# Fitting a minibinder to a DUF721 protein

How does a small helical protein cover an oily surface that has charged groups close by? Hydrophobic side chains gain from leaving water, but polar ones pay for burial unless they find a partner. That is the problem posed by our target, a DUF721 domain-containing protein from Thermotogales, whose site mixes leucines and phenylalanines with lysines and glutamates.

Target sequence: MLTLKNAIKELSRTNSFFQKVYFLSILSEKSQEIFGQIIAKHIKFIEYKEGTLSIECDDCIWASEIRKMSRQIKKRIYNIVQIKVDKIIVSC

Starting binder, 87 residues: QVEKELKEMLKELKKKEKEFKGSDPEEYEFYKQMKKLVEIVLKQNRGDDSASFRKLVKKLKKVFKSMLNGGSESEVSQLLVEVALLA

Computed backbone of the complex, before any changes:
């Protein structure tokens, strides 16, 4: 049986909307591994487009922490989920 | 029956796709993309009536209603992310 996630993955090969949906779902699934248990509870992945990842935080304290660690976070994302992120935009 | 619900969603998605073709390229692509997803789900799960599949269809219906109620691409993509996280 094919799950919806697999259908989205298949469509993501040729469709940028489904690439965004697939990447955001993978990032959400692995957010604790990428950000740690504490920060992961306070973030949402809003958008992925052309290497730019947009993150929304429920408090500007967490946005500040993510901005300070952006190089490390990009490396962790690549190592954990094989998604290349060139720029992280954080809002609160 | 969940298959019937998917077919009804697909029928409405096709109608909306045609409605916006040539007049609103953003809306056209939006409904076209959702149509493709529902087509794959329907084709690959013919006859499936399991509880897990019913839950998936229920969540897809929620995404579809958001689209029909003027939900933005961002709102719809976030709902789809939630559905994609279902195992």

Every structure and binding effect here is calculated, and none is measured. Each candidate is built from, and compared with, the best design so far, called the reference. Residues belong to the binder unless marked as the target's.

## Helix 2 and its neighbors

Q: What happens when L37A in helix 2 is paired with N45H in the following loop?

A: Predicted affinity is lower. In the reference, L37 lies against target L4, A7, L11 and F18, while N45 only brushes the target's N-terminus. The candidate has no reliable placement. Alanine probably leaves a hydrophobic gap, though the two changes cannot be separated.

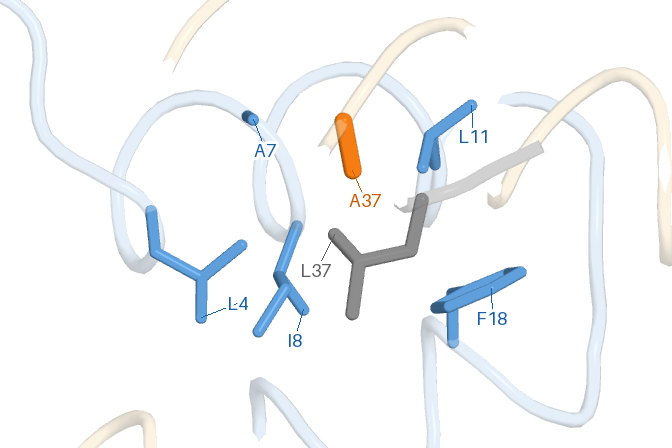
L37A beside target L4, A7, I8, L11 and F18, with the old side chain gray, the new one orange and target residues blue. Throughout, dashed lines are the polar contacts of just the one model drawn; only those that persist from model to model count as bonds in the text.

Q: How does I40M, a turn further along, compare?

A: It ranks about the same, so the reference stays. Isoleucine touches target A7 and L11; flexible methionine keeps only A7. The salt bridge from E73 to target K20 also disappears, without evident cost.

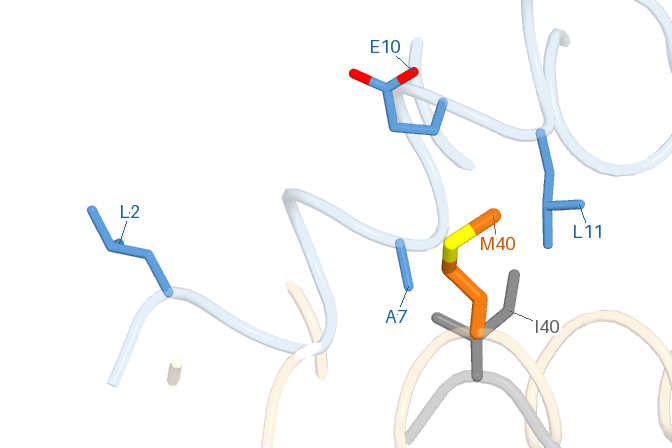
I40M with target L2, A7, E10 and L11.

Q: What about two new charges, Q44D/L60R?

A: The candidate is predicted to bind worse, and its position is uncertain. Q44 originally rests on target L2, and L60, in helix 3, on target L4. Either charge could be costly to bury against a leucine.

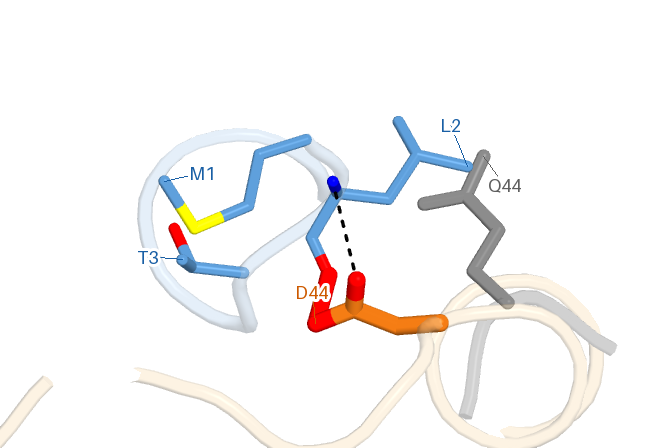
Q44D near target M1, L2 and T3.

Q: How does an exchange of hydrophobic side chains, L37M/I40M/L85F, fare?

A: Predicted affinity is essentially unchanged. M37 keeps target L4, L11 and F18 but releases A7, M40 adds target E10, and F85 in helix 4 keeps target S28 and E29 but releases S25. M34 and V41 gain packing, while the E73 salt bridge goes. Preserving hydrophobic character seems to make this combination tolerable.

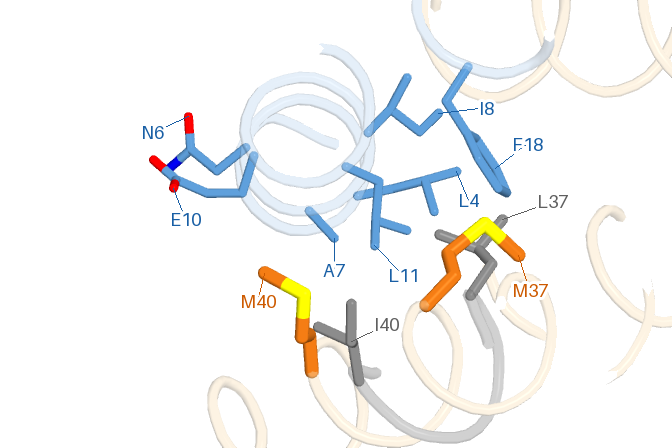
L37M and I40M among target L4, A7, E10, L11 and F18.

## Around the target's phenylalanines

Q: What does S77E do in helix 4?

A: It ranks worse. The small serine sits against target F17, and with glutamate no dependable pose emerges. Although target K20 is nearby, a longer, charged side chain probably fits poorly beside that ring.

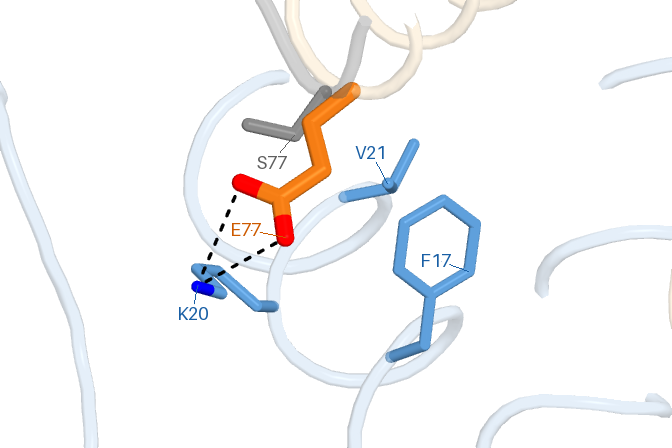
S77E with target F17, K20 and V21.

Q: And Q33T/Q44F/V81W, spread across helices 2 and 4?

A: Predicted affinity drops. In the reference, Q33 hydrogen-bonds to target N15 and touches target F18, Q44 meets target L2, and V81 nestles among target V21, L24 and S25. The new arrangement is unresolved. Tryptophan may overfill valine's space, but any of these changes could contribute.

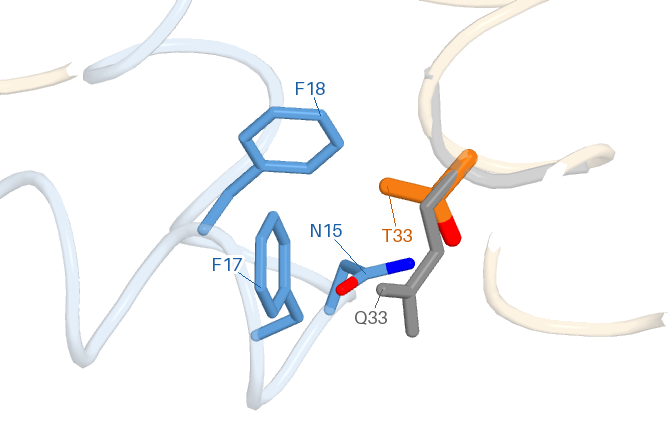
Q33T laid onto the earlier design's pose, with target N15, F17 and F18.

Q: Where does L37K/D48G/S50G land?

A: It is predicted to bind worse, with no trustworthy pose. Loop residues D48 and S50 only graze target M1 in the reference, whereas L37 occupies the hydrophobic patch. Lysine's charge is the likelier problem, although glycines may also loosen the loop.

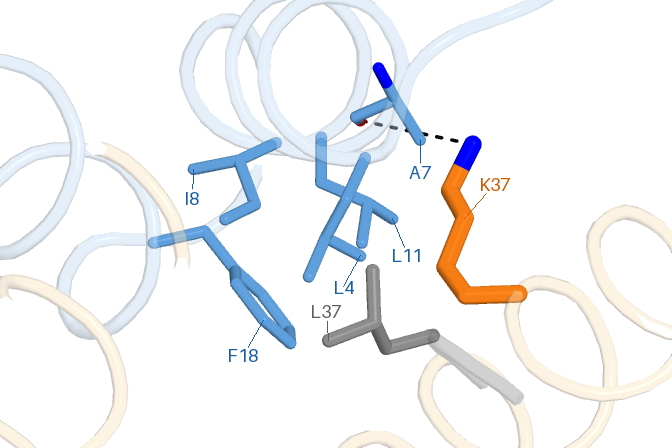
L37K facing target L4, A7, I8, L11 and F18.

Q: What comes of F30N/S77A?

A: Predicted affinity is higher, and this becomes the reference. Position 30, in helix 2, has no consistent target contact before or after. A77 rests on target F17 as serine did, while Q33 stops packing against target N15. Removing a hydroxyl beside an aromatic ring plausibly helps, but neither change is tested alone.

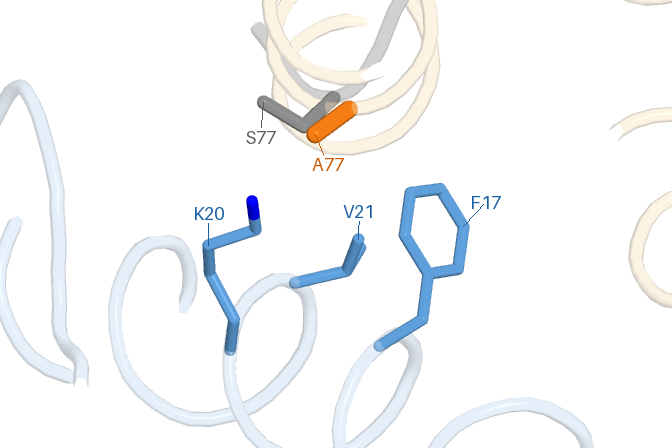
S77A beside target F17, K20 and V21.

## The middle of helix 2

Q: What if I40V removes a single carbon?

A: The candidate ranks better and is carried forward. Valine retains target A7 and L11. Elsewhere, L56 gains target T3 and K36 leaves target L11. Since methionine makes little difference here, a compact side chain may let the helices settle better, though the contacts do not establish why.

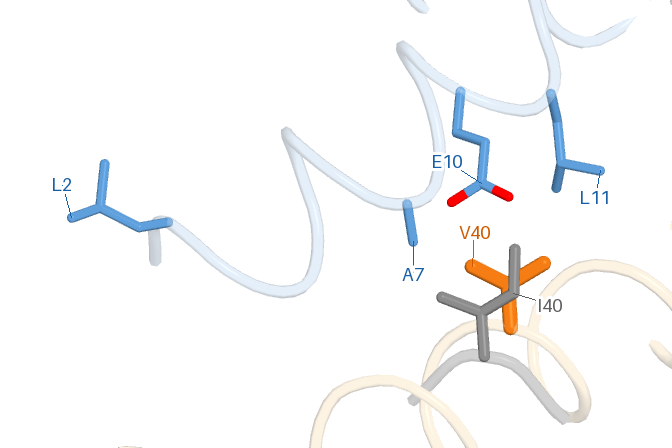
I40V with target L2, A7, E10 and L11.

Q: How does K36Y/L37A/Q44N perform?

A: Predicted affinity is far lower, and the binder cannot be placed with confidence. In the reference, K36 barely reaches the target, L37 fills the hydrophobic patch, and Q44 now touches target A7 and hydrogen-bonds to target E10. Losing leucine is again a suspect, but its share is unknown.

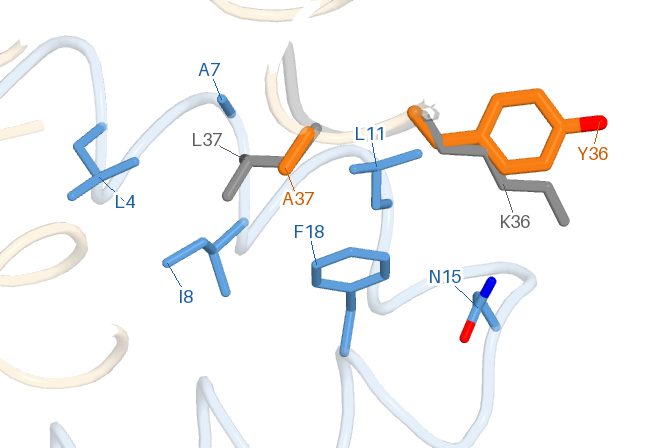
L37A and K36Y laid onto the earlier design's pose, near target L4, A7, L11, N15 and F18.

Q: What follows when Q33G removes a side chain altogether?

A: It is predicted to bind better and becomes the reference. Glutamine's hydrogen bond to target N15 and its packing on target F17 and F18 give way to faint contact with target L11 and F18. The neighbors rearrange: N30 gains target F17, L37 trades target F18 for I8, V40 trades target L11 for L2, and L56 releases target T3. The freed space apparently allows a fit worth more than the hydrogen bond.

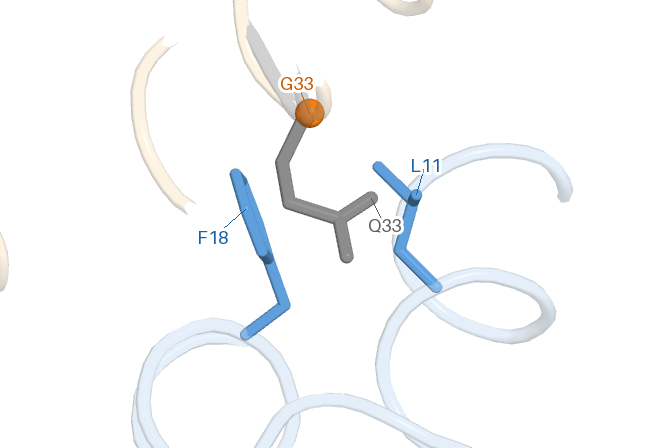
Q33G with target L11 and F18, the old binder laid onto the new pose.

Q: What does L37S do by itself?

A: It ranks worse. Leucine packs against target L4, A7, I8 and L11, whereas serine scarcely reaches the patch. This isolated change supports the inference that position 37 needs hydrophobic bulk, which methionine also offers but alanine does not.

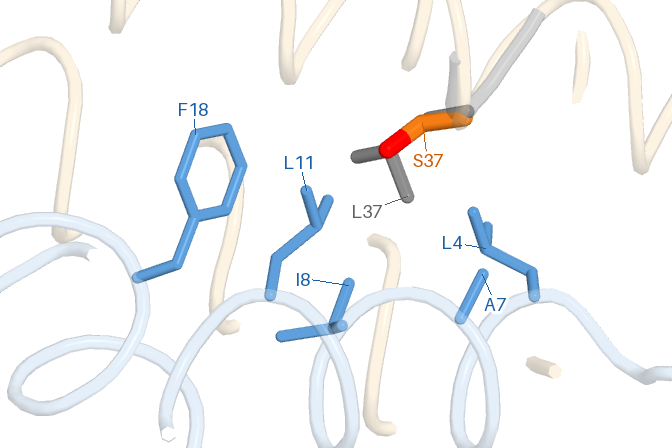
L37S opposite target L4, A7, I8, L11 and F18.

## Helix 4 and the contacts of helix 2

Q: How does K16G/S74R, in helices 1 and 4, compare?

A: Predicted affinity holds about level, and the reference stays. Position 16 remains outside the interface. S74 skims target E47, while the longer arginine lies against target I46. That gain may be offset, since Q44 loses a hydrogen bond to the backbone of target L2 and E73 stops packing on target K20.

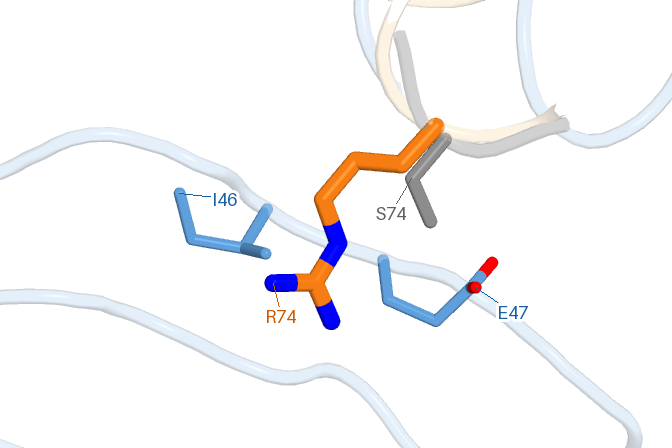
S74R beside target I46 and E47.

Q: What about three beta-branched residues, G33V/Q44T/A77V?

A: The candidate ranks far worse and has no credible pose. In the reference, G33 leaves room near target F18, A77 fits against target F17 and K20, and Q44 touches target M1 and bonds to the backbone of target L2. Valines could crowd the first two sites, and threonine may miss that bond.

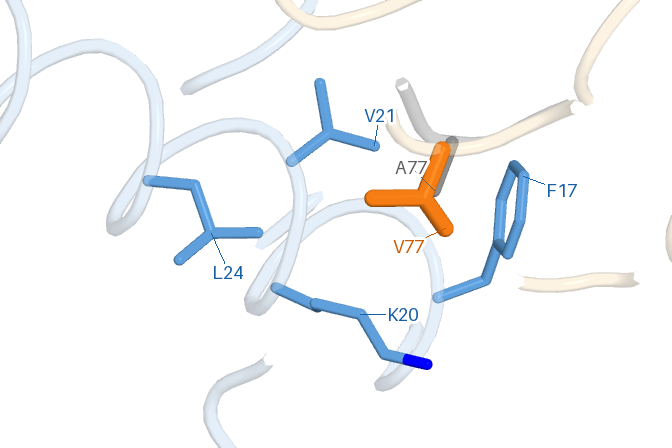
A77V with target F17, K20, V21 and L24.

Q: And Q44V with two changes near the C-terminus, A84Q/A87I?

A: It is predicted to bind far worse. V44 touches target T3, but its side chain cannot hydrogen-bond to target L2. Q84 keeps alanine's contact with target K5, adds target I8 and hydrogen-bonds to target S25. Yet I87 largely loses target L4, and V40, V41 and L85 shed contacts, although L37 regains target F18. The added bulk may wedge the surfaces apart.

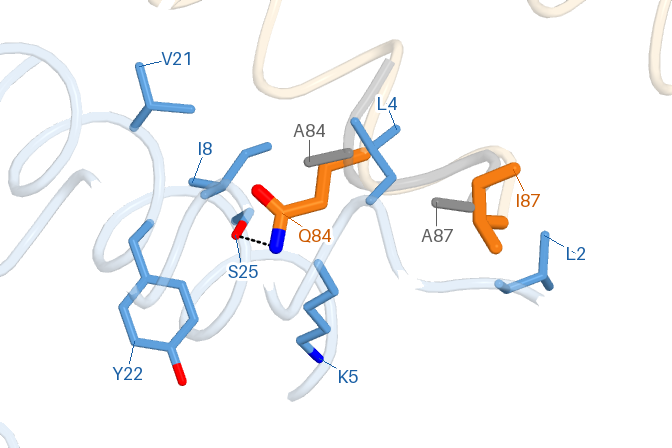
A84Q and A87I near target L4, K5, I8, V21 and S25.

Q: What results from Q44N/S74R/L80M?

A: Predicted affinity rises, making this the reference. N44 releases target M1 but keeps the hydrogen bond to target L2's backbone, and R74 only brushes target I46 and E47. M80 keeps target V21 and exchanges target F17 and F18 for I8. L37 recovers target F18, while E73 loses packing on target K20. Methionine's flexibility may improve the shared fit, but no change earns sole credit. Evidently Q44N, seen earlier alongside L37A, can be accommodated.

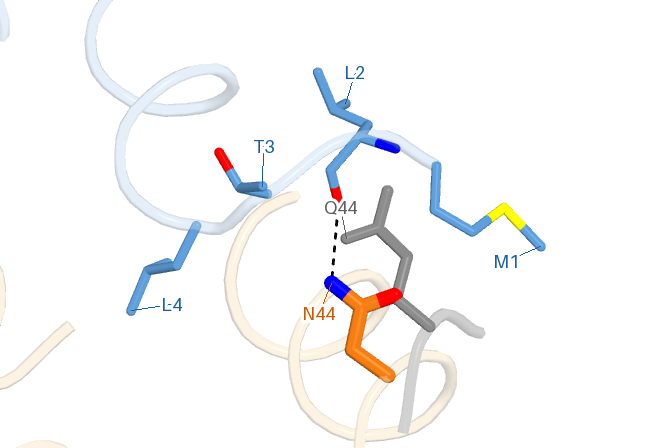
Q44N with target M1, L2, T3 and L4.

Q: How does M34D/R74T fare?

A: It ranks worse. M34, in helix 2, covers target F18, which aspartate hardly touches, and N30 loses target F17. Position 74 stays marginal with either residue. Replacing methionine with a short, charged group beside the ring is therefore the likelier cause.

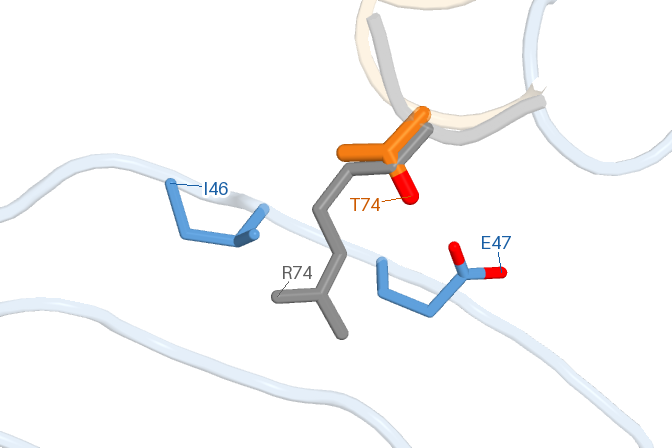
R74T near target I46 and E47.

Q: What happens with L37E/E73R?

A: Predicted affinity is far lower. The reference has L37 in the hydrophobic patch and E73 against target F17, salt-bridged to target K20. The candidate docks differently: E37 meets target G36 and hydrogen-bonds to the backbone of target Q37 and I38, while R73 pairs with target D59 and touches target I61. A buried charge and repulsion from target K20 could both disfavor the original site.

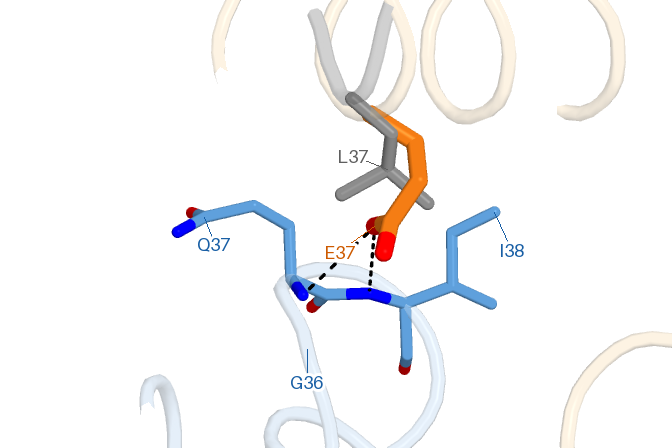
L37E with target G36, Q37 and I38, the old binder laid onto the new pose.

## The whole interface

The best design carries F30N/Q33G/I40V/Q44N/S74R/S77A/L80M. It ranks far better than the start, and its interface is predicted with confidence.

Final binder: QVEKELKEMLKELKKKEKEFKGSDPEEYENYKGMKKLVEVVLKNNRGDDSASFRKLVKKLKKVFKSMLNGGSEREVAQLMVEVALLA

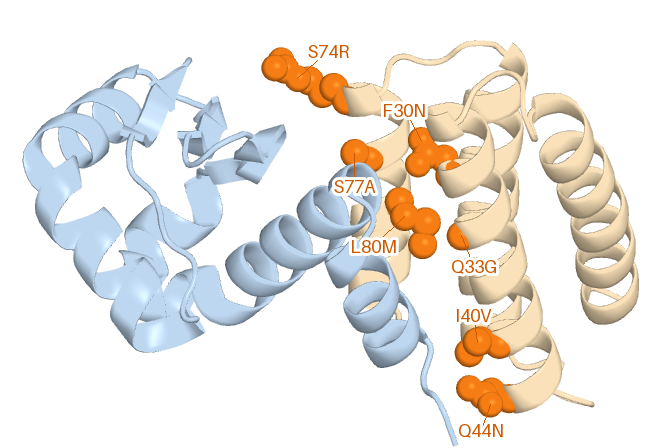
The final complex, target pale blue and binder pale orange, with side chains that differ from the start as orange spheres.

The predictions favor a hydrophobic center: L37 against target L4, A7, I8, L11 and F18, supported by M34 on target F18 and M80 on target I8 and V21. V41, L56 and A87 surround target L4, while V81 and L85 follow the helix from target V21 to E29. Beside that center they favor small residues: glycine at 33, valine at 40 and alanine at 77.

Polar side chains suit the rim, where they have partners: N30 with target N15, N44 with target L2's backbone, Q78 with the backbone of target F45 and I46, and E73 with target K20, though that bridge appears dispensable.

The predictions disfavor small or charged residues at 37, glutamate at 77 and probably aspartate at 34. On evidence from combined changes only, they also argue against valine at 33 or 77, extra bulk at 81, 84 or 87, and giving up the amide at 44.